The nanobody covered a surface of an Actinomycetota MmcQ/YjbR family DNA-binding protein made up of the N-terminal segment, several strands with their neighboring loops, and one face of a helix. Leucines lined much of this surface, with charged residues around them. All structures were modeled, and every statement about binding is a prediction drawn from those models, not a measurement.

Target sequence: MRLPEVTEGTFYGTAALKVRGKGFCRMWSEREYNRDDVHDSEVLVVFCEPEAKESLLDSYPEVLFSTPHYEGYGAMLIRLGEVDLEDLAEWLEDSYRRRAPAALLRRLDR

Starting nanobody: QVQLVESGGGLVQPGGSLRLSCAASGITSKMYISGWYRQAPGKQRELVARSISDISAKYADSVKGRFTISRDNDKSTVYLQMNSLKPEDTAVYYCNIFDLGTVRRPGGDSWGQGTQVTVSS

Structure prediction before any mutation:
């Protein structure tokens, strides 16, 4: 199922997907890999419900993570080399829904 | 519908090489995860290689150093270079594309016919 009005662009200087100009996921850049010393996988940033973040991290420790830079922030990091693609699809849709305008979400849910 | 056409399989002797191709249509962005899977008779399908970029890839331990995944984004084609083939590499090989721009679920749509690789000793 395709989410409406998704475009490819950049967000903080790296490849990203956007909905009506708002990024809902992006790839890490070399600076971020070096800053947080992560070199075992390509990393995707998605938005998440802040209250659900710790539970998600605990449930998927080989796939989802956070670093001090993201502490207290409604975003989590996905190891794209490890993720189950059905889980990835759900997490991408969740992130999309956090960034998309309410009118667009009402069209999607009808 | 995304369509995936695998090709390049065949019969080879141990130590030989093959290059598999996966032609994909319907991809909407350069942000896609490509993967190669294989299934031997009586076994479950297993991940062989996965990549989102030209720079890095994840491989099953059994193929590291022998297989290389790559892509040509202009042609929407994904490749698997298989060197130093062993009898245990015998399987039907399938490609899979997860296009982040469409949030498409790979497991729900279909698997293609795949391409048979047979390494006979």
């Amino acid at each position: 199922m395709r989410l409406p009005e998704v475009t490819e662009g950049t967000f903080y200087g790296t490849a990203a997907l956007k909905v009506r100009g708002k990024g809902f996921c992006r790839m890490w850049s070399e600076r971020e890999y070096n800053r947080d010393d992560v070199h075992d996988s390509e990393v995707l940033v998605v938005f998440c419900e802040p209250e659900a973040k710790e539970s998600l991290l605990d449930s998927y420790p080989e796939v989802l993570f956070s670093t001090p830079h993201y502490e207290g922030y409604g975003a989590m990091l996905i190891r794209l080399g490890e993720v189950d693609l059905e889980d990835l699809a759900e997490w991408l849709e969740d992130s999309y829904r956090r960034r998309a305008p309410a009118a667009l979400l009402r069209r999607l849910d009808r | 519908q995304v369509q995936l056409v695998e090709s390049g399989g065949g019969l080879v002797q141990p130590g030989g090489s093959l290059r598999l191709s996966c032609a994909a249509s319907g991809i909407t962005s350069k942000m896609y995860i490509s993967g190669w899977y294989r299934q031997a008779p009586g076994k479950q399908r297993e991940l062989v290689a996965r990549s989102i970029s030209d720079i890095s890839a994840k491989y099953a331990d059994s193929v590291k150093g022998r297989f290389t995944i790559s892509r040509d984004n202009d042609k929407s084609t994904v490749y698997l270079q298989m060197n130093s083939l062993k009898p245990e590499d015998t399987a039907v090989y399938y490609c899979n594309i997860f296009d982040l721009g469409t949030v498409r679920r790979p497991g729900g749509d279909s698997w293609g016919q795949g391409t048979q690789v047979t390494v006979s000793s």

Residues are numbered sequentially along each chain, not by an antibody scheme. Each mutant was built on the working design, the best one up to that point, and compared with it.

The first mutant, R50L, replaced a CDR2 arginine that hydrogen-bonded to the backbone of target Leu80 and Val83 and lay against Gly81 and Leu85. It was predicted to weaken binding and was set aside. The leucine only grazed target Leu80 and Gly81, and the salt bridge from binder Lys58 to target Glu82 also disappeared. This loop probably needs a long hydrogen-bond donor to reach its backbone.

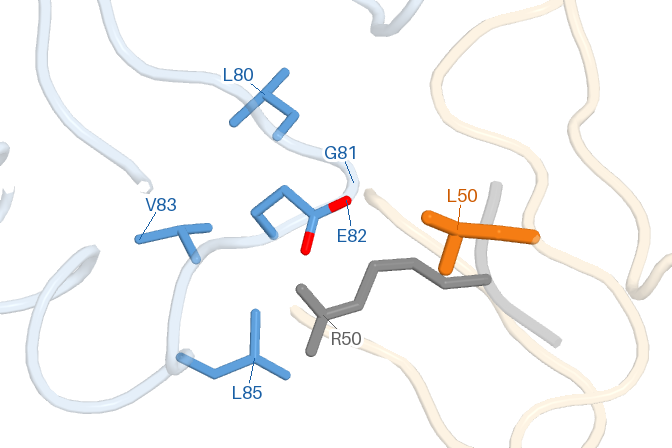
R50L beside target Leu80, Gly81, Glu82, Val83 and Leu85, with the old side chain in gray, the new one in orange and target residues in blue. In every panel, a dashed line is a polar contact in that particular model; the discussion ignores those that don't recur across predictions.

L100F altered a CDR3 leucine that rested on target Leu44 and Leu92. Predicted affinity increased, and this mutant became the working design. The phenylalanine kept both contacts and added target Leu80 and Leu88, although binder Thr102 drew away from target Arg2. The larger ring appeared to fill the leucine-lined pocket more completely.

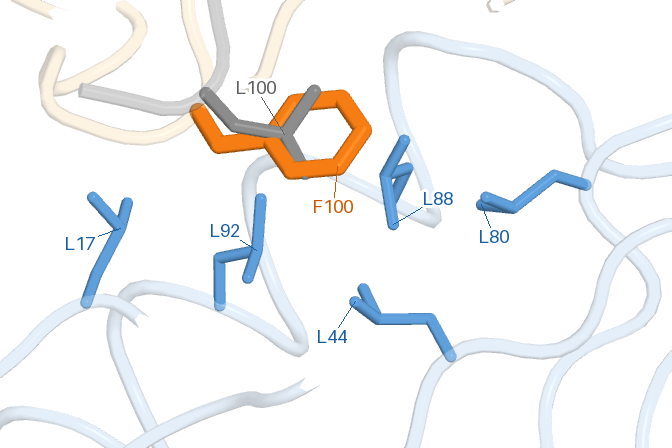
L100F among target Leu17, Leu44, Leu80, Leu88 and Leu92.

In CDR2, S56A removed the hydroxyl from a serine lying against target Glu42. Predicted binding was essentially unchanged, and the serine was retained. Alanine made the same contact, suggesting that the hydroxyl contributed little at this stage.

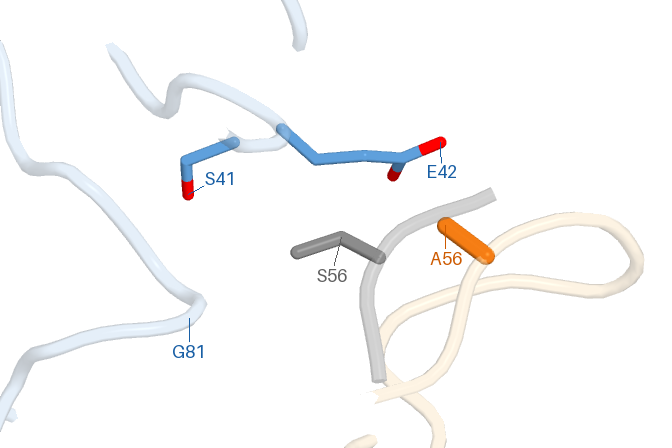
S56A near target Ser41, Glu42 and Gly81.

I55F changed the adjacent isoleucine, which had no consistent contact with the target. There was no predicted gain or loss, so isoleucine stayed. The phenylalanine also failed to engage the target, which probably left its extra hydrophobic surface unused.

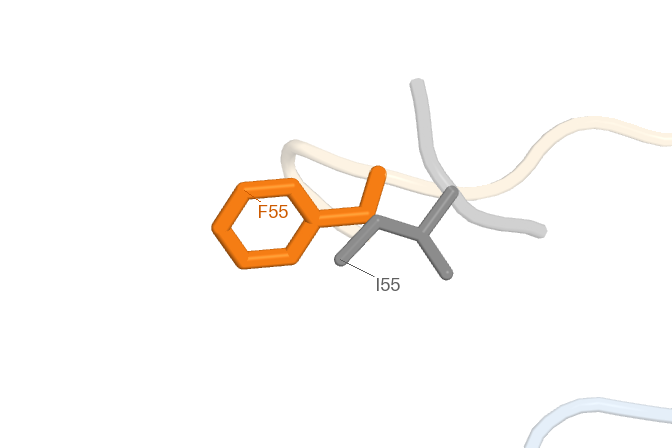
I55F, with the old binder superimposed on the new pose and no target residue near enough to be drawn.

G101A added a methyl group to a CDR3 glycine whose backbone hydrogen-bonded to that of target Leu3. Predicted affinity held steady, and the replacement was not adopted. The alanine preserved the bond and touched target Val6, a contact apparently too minor to matter.

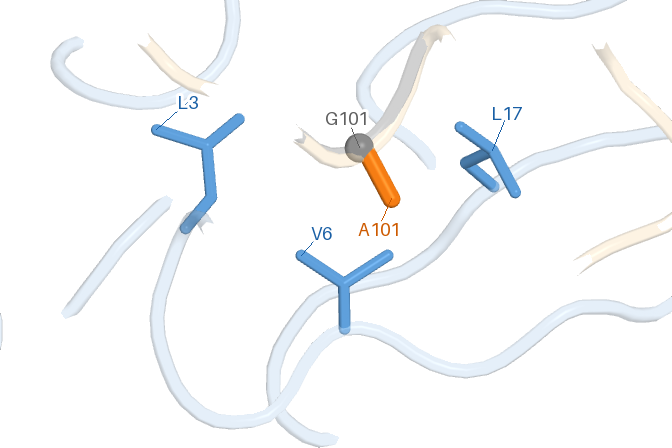
G101A beside target Leu3, Val6 and Leu17.

F100I placed a branched aliphatic side chain where phenylalanine contacted target Leu44, Leu80, Leu88 and Leu92. The replacement was predicted to destabilize the complex and was dropped. Isoleucine merely brushed target Leu17 and Leu92. Being smaller than phenylalanine and branched closer to the backbone than leucine, it probably could not reach into the pocket.

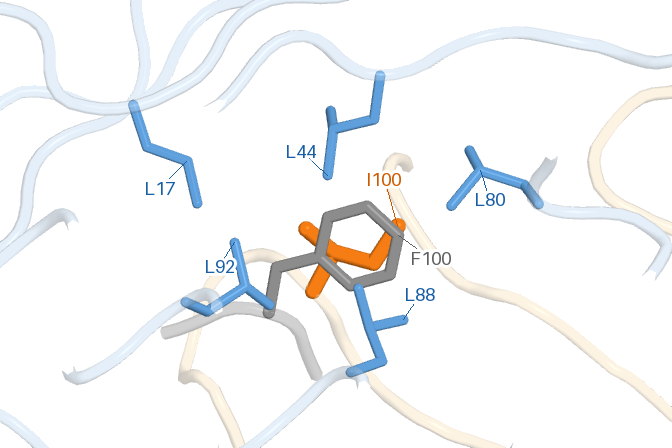
F100I among target Leu17, Leu44, Leu80, Leu88 and Leu92.

I52R introduced a positive charge at a CDR2 isoleucine that lay against target Glu42 and Leu80. Predicted binding remained about the same, leaving the working design in place. The arginine formed a salt bridge with target Glu42 and touched Met27, but gave up Leu80. Binder Met31, Ile55 and Ser56 gained contacts with target Glu8, Ser41 and Leu80, respectively. The cost of partly burying a charge may have offset these additions.

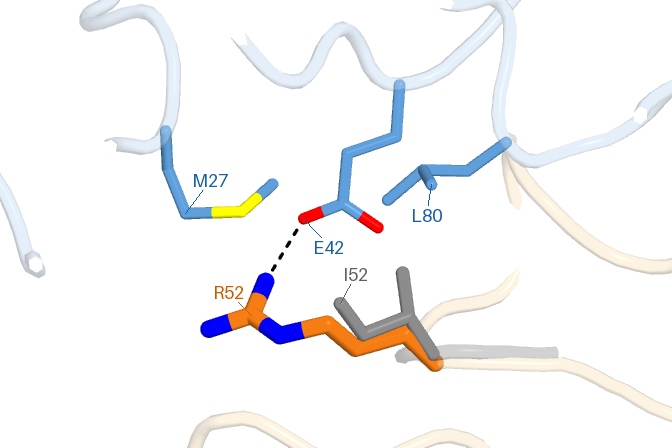
I52R with target Met27, Glu42 and Leu80.

R105G removed a CDR3 side chain that made no lasting contact with the target. The change was predicted to be neutral and was not kept. Glycine likewise stayed clear of the target, while binder Thr102 regained its contact with target Arg2. The arginine seemed to contribute little to the interface.

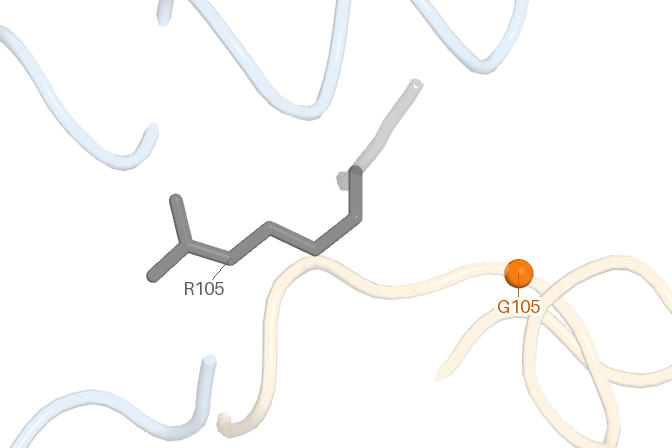
R105G, with the old binder overlaid on the new pose and no target residue within drawing range.

I52P substituted proline for the isoleucine resting on target Glu42 and Leu80. This was predicted to strengthen binding, and the working design became I52P/L100F. Proline kept both contacts, and binder Ser56 gained a backbone hydrogen bond to target Glu42. Because proline restricts the backbone, it may have held CDR2 in a shape suited to this glutamate, which neither isoleucine nor arginine would enforce.

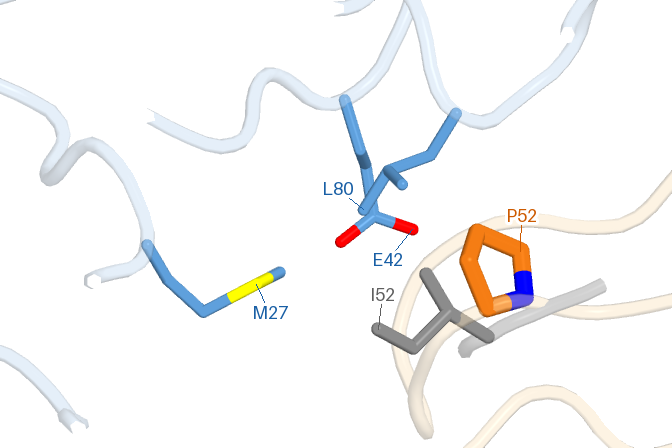
I52P with target Met27, Glu42 and Leu80.

S53E put an acidic residue in place of a CDR2 serine that hydrogen-bonded to target Glu42. The result was a predicted loss of affinity, and serine was kept. The new glutamate lay against target Glu42 and bonded to it through the backbone, while binder Ser56 no longer packed against that residue. Binder Ile55 picked up target Ser41 and Glu42, and binder Arg50 bonded to the backbone of target Gly81. Repulsion between the two carboxylates probably outweighed the added contacts.

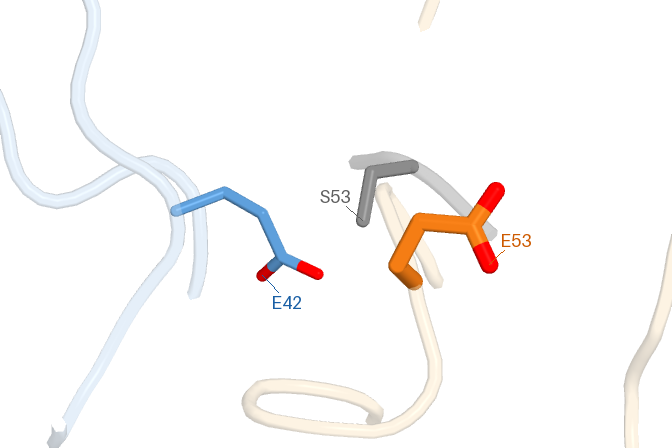
S53E beside target Glu42, with the old binder superimposed on the new pose.

F100W enlarged the aromatic side chain seated among target Leu44, Leu80, Leu88 and Leu92. It was predicted to impair binding severely and was discarded. Tryptophan contacted target Met27, Leu44 and Leu80 but lost both helical leucines. CDR1 shifted as well: binder Thr28, Ser29 and Met31 lost their packing against target Arg2, Glu8 and Met27, respectively, although Met31 now touched Glu8. The indole was probably too bulky for a pocket that phenylalanine filled well.

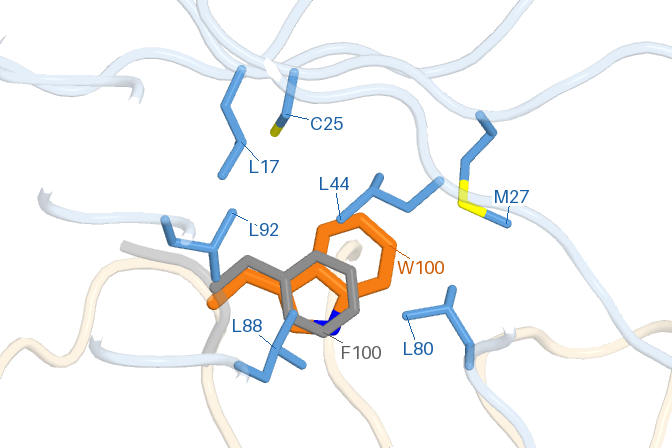
F100W among target Leu17, Cys25, Met27, Leu44, Leu80, Leu88 and Leu92.

T102N replaced a CDR3 threonine that only skimmed target Met1, Arg2 and Leu3. Predicted affinity showed no clear change, so threonine remained. The asparagine lay against target Arg2 and hydrogen-bonded to its backbone, and binder Val103 gained contacts with target Ala89 and Leu92. However, binder Gly26 lost its backbone hydrogen bond to target Arg2, and the exchanges may have canceled out.

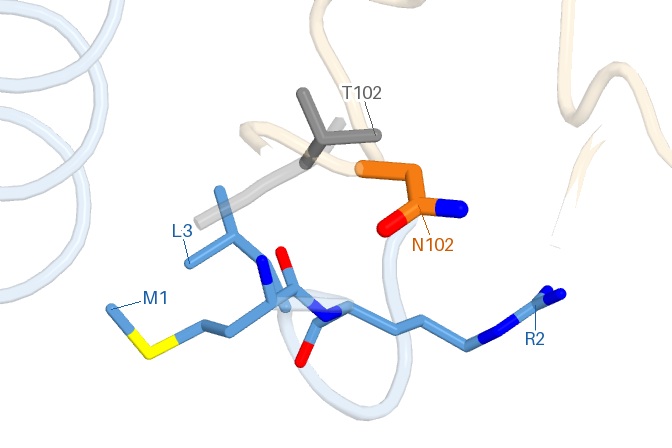
T102N near target Met1, Arg2 and Leu3.

In CDR1, T28D gave a negative charge to a position where threonine touched and hydrogen-bonded to target Arg2. The complex was predicted to be about as stable as before, and the mutant was not carried forward. Aspartate formed a salt bridge with target Arg2, while the bond from binder Gly26 to that residue was lost. An ion pair at this edge of the site was apparently worth no more than the contacts it displaced.

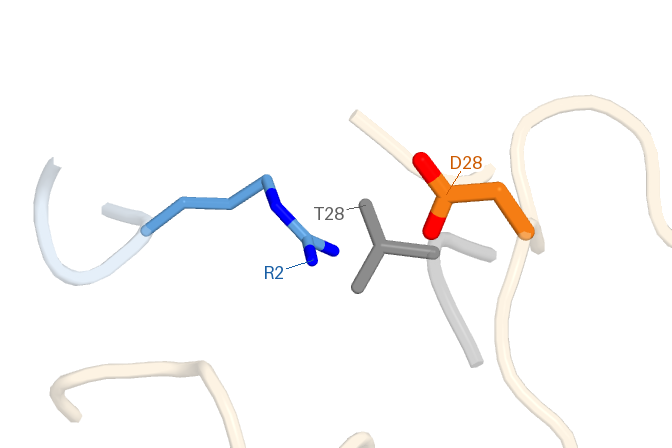
T28D beside target Arg2.

R104N removed the charge from a CDR3 arginine that formed a salt bridge with target Glu93. Binding was predicted to be little affected, and the working design stood. The asparagine made only glancing contact with target Met1 and Ala89. Binder Val103 gained a contact with target Ala89, whereas binder Gly26 lost its bond to target Arg2 and Thr28 its packing there. The contacts do not explain why these losses cost so little.

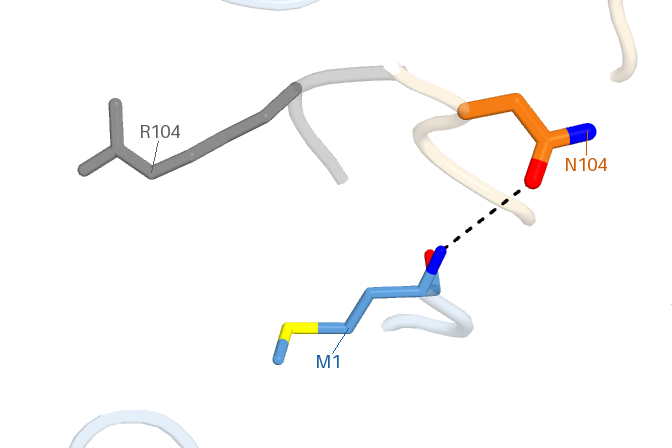
R104N near target Met1, with the old binder overlaid on the new pose.

S56I introduced a bulky side chain at the serine that now touched target Glu42 and hydrogen-bonded to it through both backbone and hydroxyl. Predicted affinity decreased, and the replacement was rejected. Isoleucine rested on target Ser41 and Glu42 but made neither bond. Since alanine had been tolerated before Pro52 was introduced, bulk may have mattered as much as the missing hydroxyl.

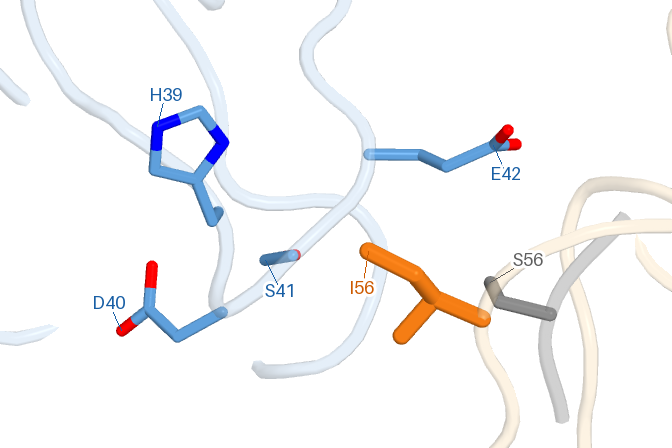
S56I with target His39, Asp40, Ser41 and Glu42.

T28K placed a positive charge at the threonine that contacted and hydrogen-bonded to target Arg2. No appreciable gain or loss was predicted, and threonine was retained. Lysine still lay against target Arg2, but the hydrogen bonds to it from binder positions 26 and 28 were gone, and binder Arg105 formed a salt bridge with target Glu93. With both charges tolerated, position 28 appeared to have little influence.

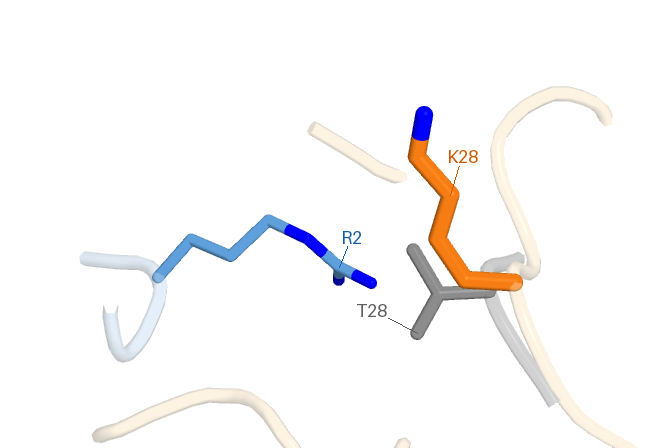
T28K beside target Arg2.

The best design overall was I52P/L100F. It was predicted to bind far more strongly than the starting nanobody, and its interface was modeled with confidence.

Final nanobody: QVQLVESGGGLVQPGGSLRLSCAASGITSKMYISGWYRQAPGKQRELVARSPSDISAKYADSVKGRFTISRDNDKSTVYLQMNSLKPEDTAVYYCNIFDFGTVRRPGGDSWGQGTQVTVSS

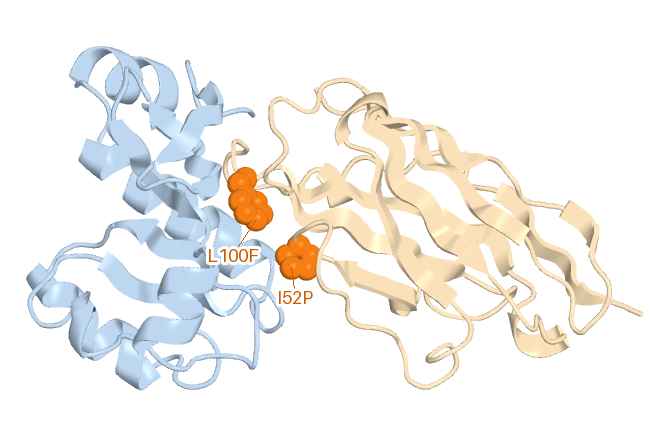
The final complex, with the target in pale blue, the binder in pale orange and the side chains that differ from the start as orange spheres.

The predictions favored a binder that filled the pocket formed by target Leu44, Leu80, Leu88 and Leu92 with phenylalanine at position 100. Leucine and isoleucine appeared too small there, and tryptophan much too large. In CDR2, they favored arginine at position 50 to bond to the target backbone, proline at 52, and small, uncharged residues at 53 and 56 around target Glu42. Leucine at 50, glutamate at 53 and isoleucine at 56 were the replacements to avoid. Binder Met31 on the target strands and Phe98 on the helix supplied further hydrophobic contact, although neither was varied. Positions 28, 55, 101, 102, 104 and 105 tolerated the replacements tried, and new salt bridges brought no predicted gain. The modeled interface depended mainly on a close hydrophobic fit and well-placed CDR2 hydrogen bonds.